Edits to a minibinder against a RelE/ParE family toxin

The target is a type II toxin-antitoxin system RelE/ParE family toxin from Alphaproteobacteria.

Target sequence: MKARARPKVIVAKFWKAAGSESEPVREWLLDQAAGDRKDIGGDIHRVETEWPNVGLPLVRALGGGLFEVRSNLVDRTARVIFAVDDGSLVLLHAFIKKAQATPKHDLDLARGRWDKWQKAKK

Starting binder sequence: EESEEEIEEKISNFLSLLVLFPPEEAKEIFEEFVEDLLSLASGKERKAIRRIAKREFKKYEKEFEKQ

Backbone model:
Amino acid sequence: MKARARPKVIVAKFWKAAGSESEPVREWLLDQAAGDRKDIGGDIHRVETEWPNVGLPLVRALGGGLFEVRSNLVDRTARVIFAVDDGSLVLLHAFIKKAQATPKHDLDLARGRWDKWQKAKK
Amino acid sequence: EESEEEIEEKISNFLSLLVLFPPEEAKEIFEEFVEDLLSLASGKERKAIRRIAKREFKKYEKEFEKQ
């Protein structure tokens, strides 16, 4: 039996704008009911554990390097949009899904935050 | 190989997510995470991981108690 090299442990990280202490996804999650935030947190943790070997129904690719975690709550569905950067799942935006497709507004917001993250790295 | 600062950031980020869970579940999840880190670590990194994990978890517990 040969030992296989394992990928580095990947860890979720809450996005925040440069110069800000606000972490919008963290704040959004803490506003959810305790059961709901635990369910969403559990789904994010599964993505951390299984990445990159994870896809539908838990994770959907959105294009442009963006992905969403899909959490089925009791009476609604939640989405957390993320991107991956060198061992981090950067959590960009969270919302309650009301339509089948990811709304343009939510996708644009997440893409904008991802762009800012990448520029701030330099 | 990761520096102590990189290890601390990774542990701190992981703990920030654990506020979403009840305290006893958060502790179990954190212990599994630390074991995963240790399984991939060099001998030198293992000592840093244990020390930083213990310190950072104590900080997490104190902040949780303030809620």

All structures and binding changes described here are computed predictions, not experimental observations.

The first candidate, S16W + L20W, is predicted to be strongly deleterious relative to the starting design. Both positions lie in the binder's first helix, where S16 rests against target F14 and L20 against target L29, R37 and G41. With two tryptophans, the binder has no reliable placement, possibly because the rings crowd a close-fitting surface.

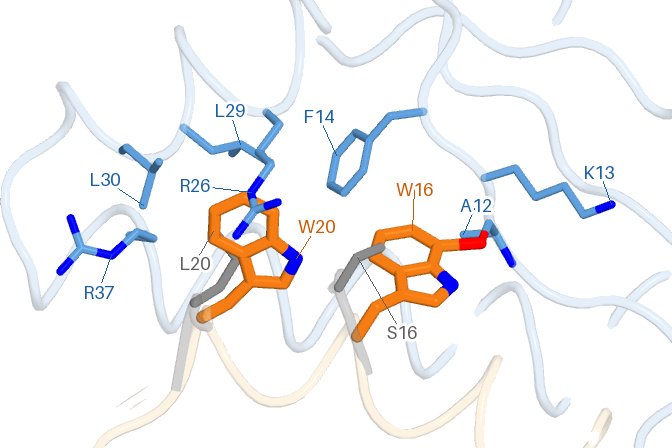
S16W + L20W near target F14, L29 and R37, with old side chains in gray, new ones in orange and target residues in blue. Throughout, dashed lines are the polar contacts of just the one model drawn; the text counts only contacts that most of the models share.

V19Q + L20Q also has a strongly deleterious predicted effect. Binder V19 only grazes target R26 and L30, whereas L20 is well engaged. No dependable complex emerges, and polar amides may be poor partners for the target's leucines here.

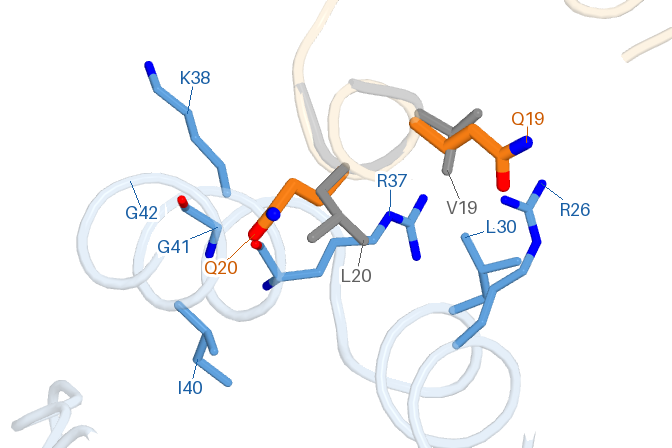
V19Q + L20Q, overlaid on the earlier pose, near target R26, L30, R37 and G41.

For F14Q + I29T, the prediction is strongly deleterious. Binder F14, in the first helix, lies against target V11, H45 and E48, and binder I29, in the second, also meets H45. The candidate's binding mode is uncertain. Shortening both side chains may leave H45 poorly covered, but their effects cannot be separated.

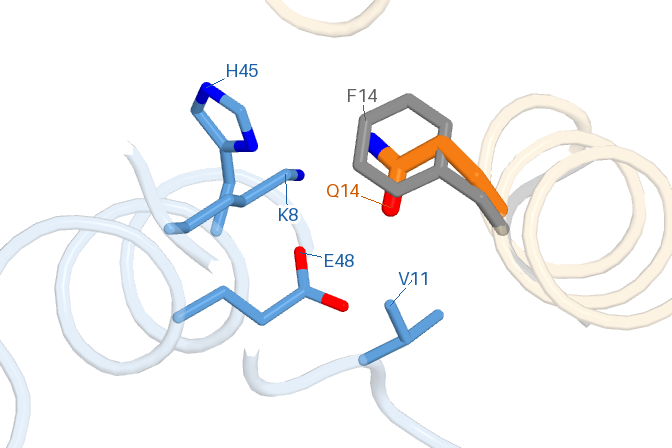
F14Q with target V11, H45 and E48.

F21L + L37F is predicted to be strongly deleterious. Binder F21, in the loop after the first helix, covers target K38, G41 and G42, while binder L37 in the second helix touches target V9. Glycines leave a flat patch on a helix that plausibly suits an aromatic ring. The model cannot place the candidate with confidence, which could reflect the lost ring or the added bulk beside V9.

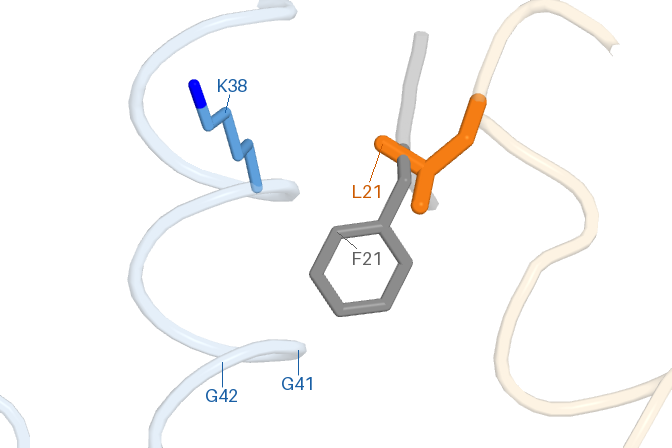
F21L, overlaid on the earlier pose, with target K38, G41 and G42.

A strongly deleterious prediction follows for L20Y + E25Q. Tyrosine enlarges the binder side chain facing target L29 and R37, and glutamine removes the charge with which binder E25, in the second helix, pairs with target K38. Either change could explain why no well-defined complex forms.

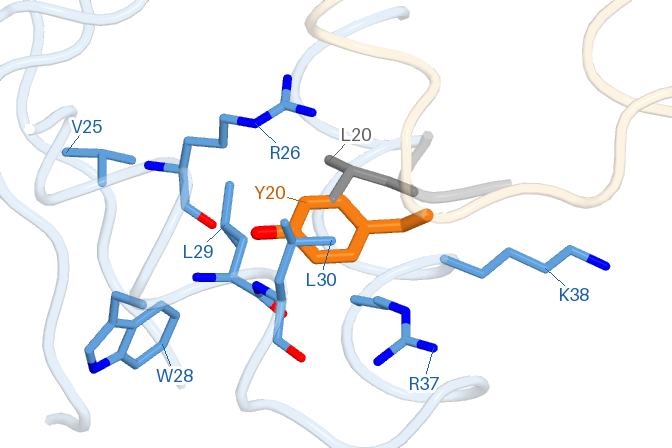
L20Y, overlaid on the earlier pose, near target L29, L30 and R37.

K10L + F21Y is likewise predicted to be strongly deleterious. Binder K10, in the first helix, lies along target V11, and leucine shortens it and removes its amine. Tyrosine keeps the ring at binder position 21 but adds a hydroxyl, for which the glycine patch may have no room. The candidate's position on the target is unresolved, leaving the cause open.

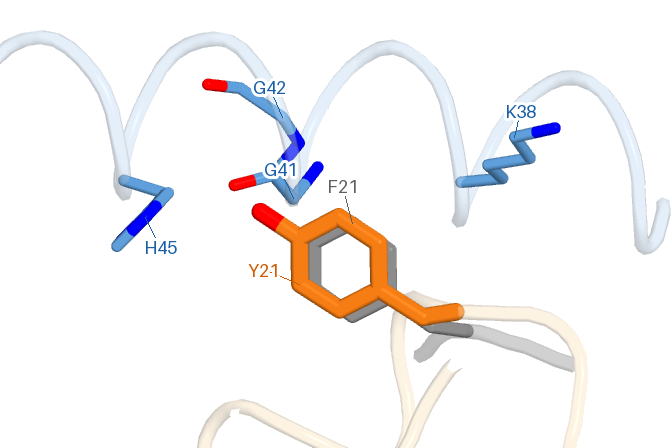
F21Y, overlaid on the earlier pose, with target K38, G41 and G42.

E2M + I29M is predicted to be strongly beneficial and becomes the working design. Binder position 2 has no persistent target contact before or after. Binder M29 meets target H45 as isoleucine did, and E25 loses its close packing with target K38 while keeping the salt bridge. These contacts do not explain the gain. A flexible, unbranched methionine may fit H45 better than isoleucine or threonine, but neither edit is tested alone.

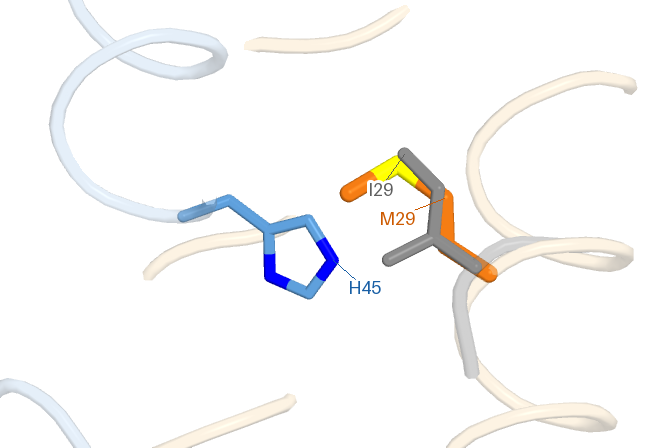
I29M with target H45.

Against this new working design, E9Y + F21K is predicted to be strongly deleterious. It removes the salt bridge from binder E9, in the first helix, to target K13, and replaces the binder's F21 ring with a positive charge near target K38. No trustworthy arrangement is found, consistent with lost attraction, added repulsion or both.

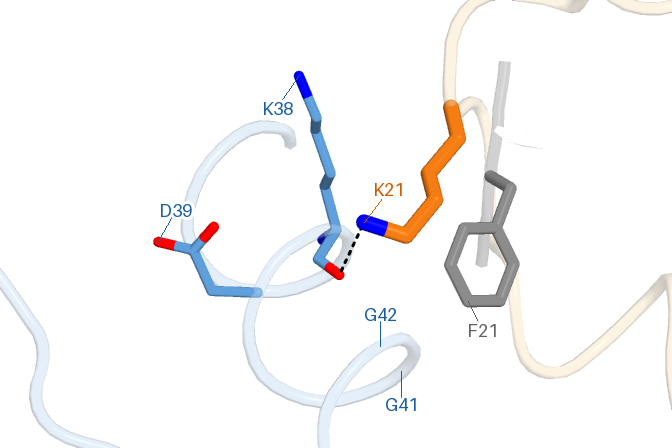
F21K with target K38, G41 and G42.

The predicted effect of E1F + L40E is deleterious. Binder position 1 stays clear of the target. Binder L40, in the second helix, touches target P7 and forms a backbone hydrogen bond to target R6, whereas E40 lies against target K8 and V9 and hydrogen bonds to the V9 backbone. Binder L17 gains contact with target H45, and binder K10 loses contact with V9. The new interactions apparently do not repay the loss of the original hold on this target loop.

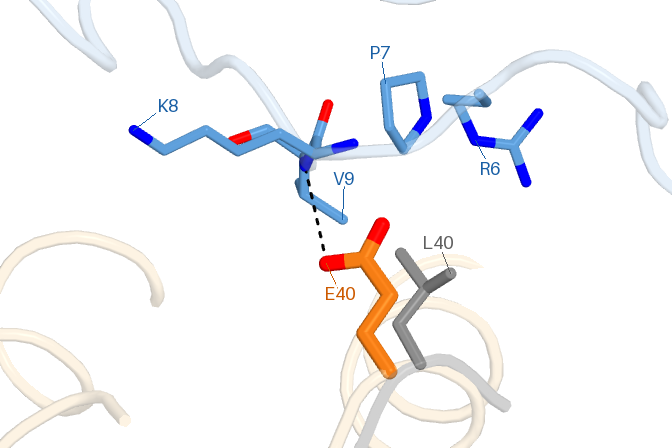
L40E with target R6, P7, K8 and V9.

F21A + F33Y is predicted to be strongly deleterious. Alanine removes the binder ring covering target G41 and G42, and tyrosine adds a hydroxyl to binder F33, which sits in the second helix against target V9 and V11. The binder has no convincing placement, perhaps because both nonpolar contacts are disturbed.

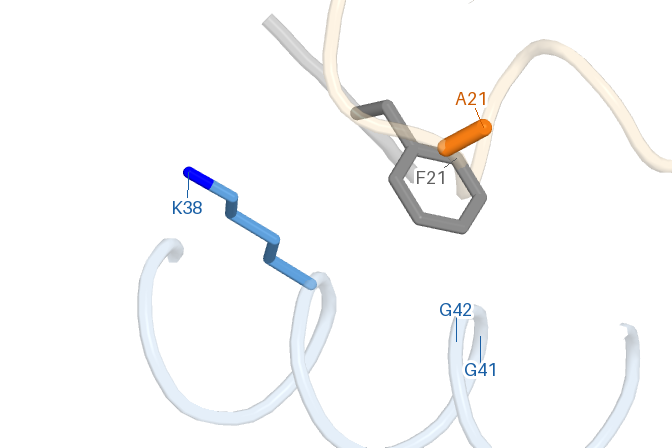
F21A with target K38, G41 and G42.

For E1Y + F33Q, the prediction is again strongly deleterious. Binder position 1 still makes no lasting contact, while Q33 leaves target V9 and V11 for H45. Binder K10 loses target V9 and binder F14 loses H45, although binder N13 gains V11 and E25 regains its packing with target K38. Together with the tyrosine candidate, this suggests that the two valines prefer a wholly nonpolar partner at binder position 33.

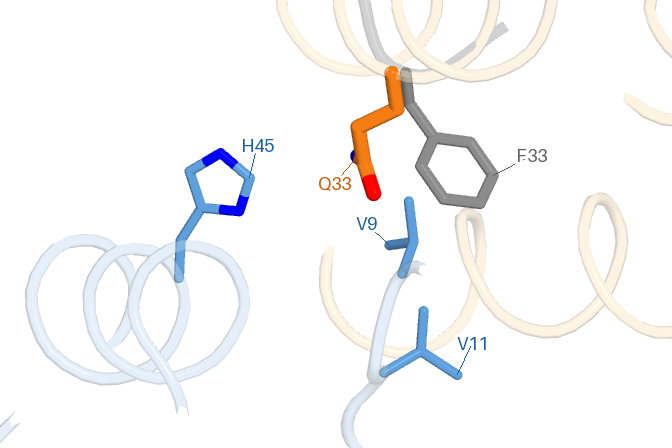
F33Q with target V9, V11 and H45.

F14K + D36Y is predicted to be beneficial, and both edits join the working design. Binder K14 gives up the phenylalanine's contacts with target V11 and H45 for a salt bridge to target E48, which the earlier glutamine could not form. In the second helix, binder D36 had no stable contact, whereas Y36 rests against target V9. Binder E45, in the third helix, also gains a salt bridge to target R6. Charge pairing and added nonpolar cover may both contribute.

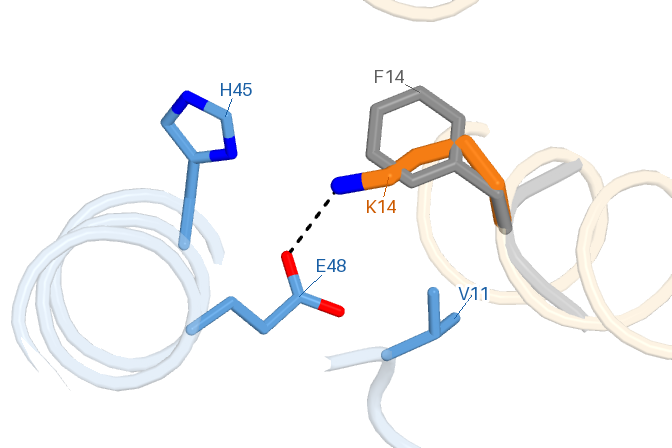
F14K with target V11, H45 and E48.

E1D + A41G is predicted to be neutral and is not carried forward. Both binder positions lie in loops and only brush target R6, before and after editing. Such marginal contacts presumably contribute little.

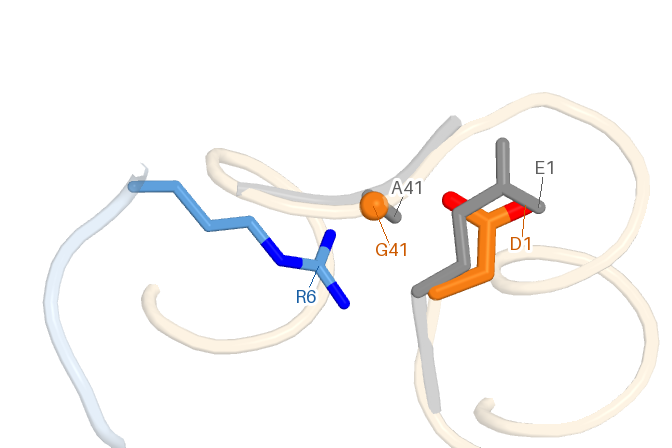
E1D + A41G with target R6.

A deleterious effect is predicted for L17A + E45Y. Binder L17, in the first helix, sits against target I44, but alanine only skims target F14. Binder Y45 loses the salt bridge to target R6 and finds no replacement. Binder S16 also loses contact with target F14, and binder L40 its hydrogen bond to R6, while binder K14 gains target V11. The interface appears to loosen at two separate sites.

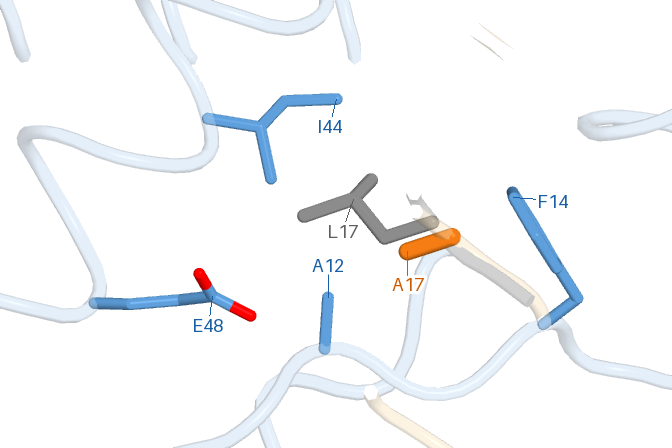
L17A with target F14, I44 and E48.

L20S + E45K is predicted to be strongly deleterious. Serine removes most of the binder side chain that meets target L29 and R37, and lysine reverses the charge facing target R6. The complex is no longer modelled reliably, plausibly through lost packing and charge repulsion.

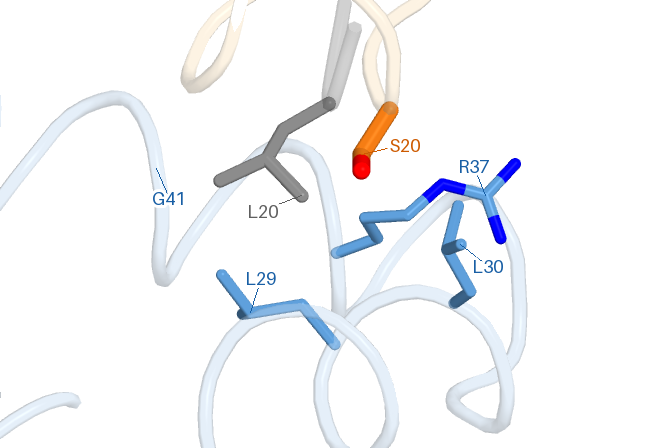
L20S with target L29, R37 and G41.

For L17K + L37Y, the predicted result is strongly deleterious. One binder leucine becomes charged beside target I44, and the other becomes a larger ring beside target V9. No clear binding mode remains. As with the earlier alanine and phenylalanine substitutions, the results suggest that leucine's size and nonpolar character suit these sites.

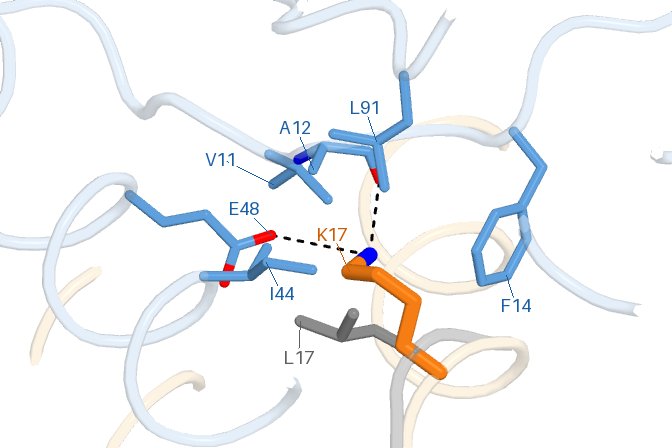
L17K with target V11, F14, I44 and E48.

The best design is the working design carrying E2M + I29M + F14K + D36Y. It is predicted to bind far better than the starting design, with a confidently modelled interface.

Final binder sequence: EMSEEEIEEKISNKLSLLVLFPPEEAKEMFEEFVEYLLSLASGKERKAIRRIAKREFKKYEKEFEKQ

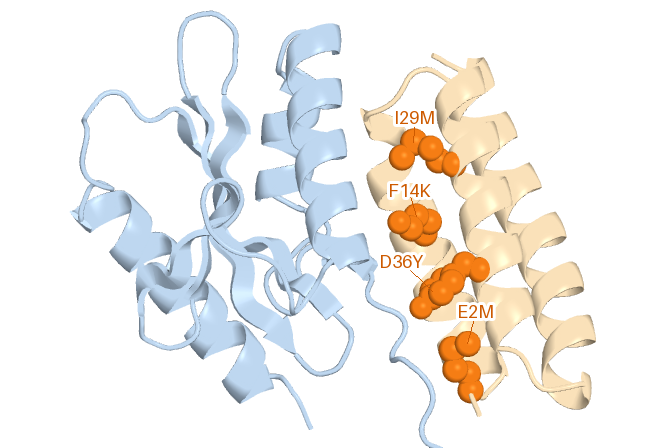
The final complex, with the target in pale blue, the binder in pale orange and side chains that differ from the start as orange spheres.

The predictions favor a nonpolar binder face with closely matched side chains: L17 against target I44, L20 against target L29 and R37, F21 over target G41 and G42, and M29 beside target H45. Binder F33, Y36 and L37 cover target V9, with F33 also reaching V11, and binder L40 holds the target's R6 and P7. Around this face, the favored design pairs binder E9, E25 and E45 with target K13, K38 and R6, and binder K14 with target E48.

The predictions disfavor shrinking binder L17, L20 or F21, enlarging L20 or L37, adding polarity at any of these positions or at F33 or L40, and removing the acids that face the target's basic residues. Because every candidate combines two edits, these preferences are inferences, best supported at binder positions 20 and 21, where varied substitutions all accompany large predicted losses.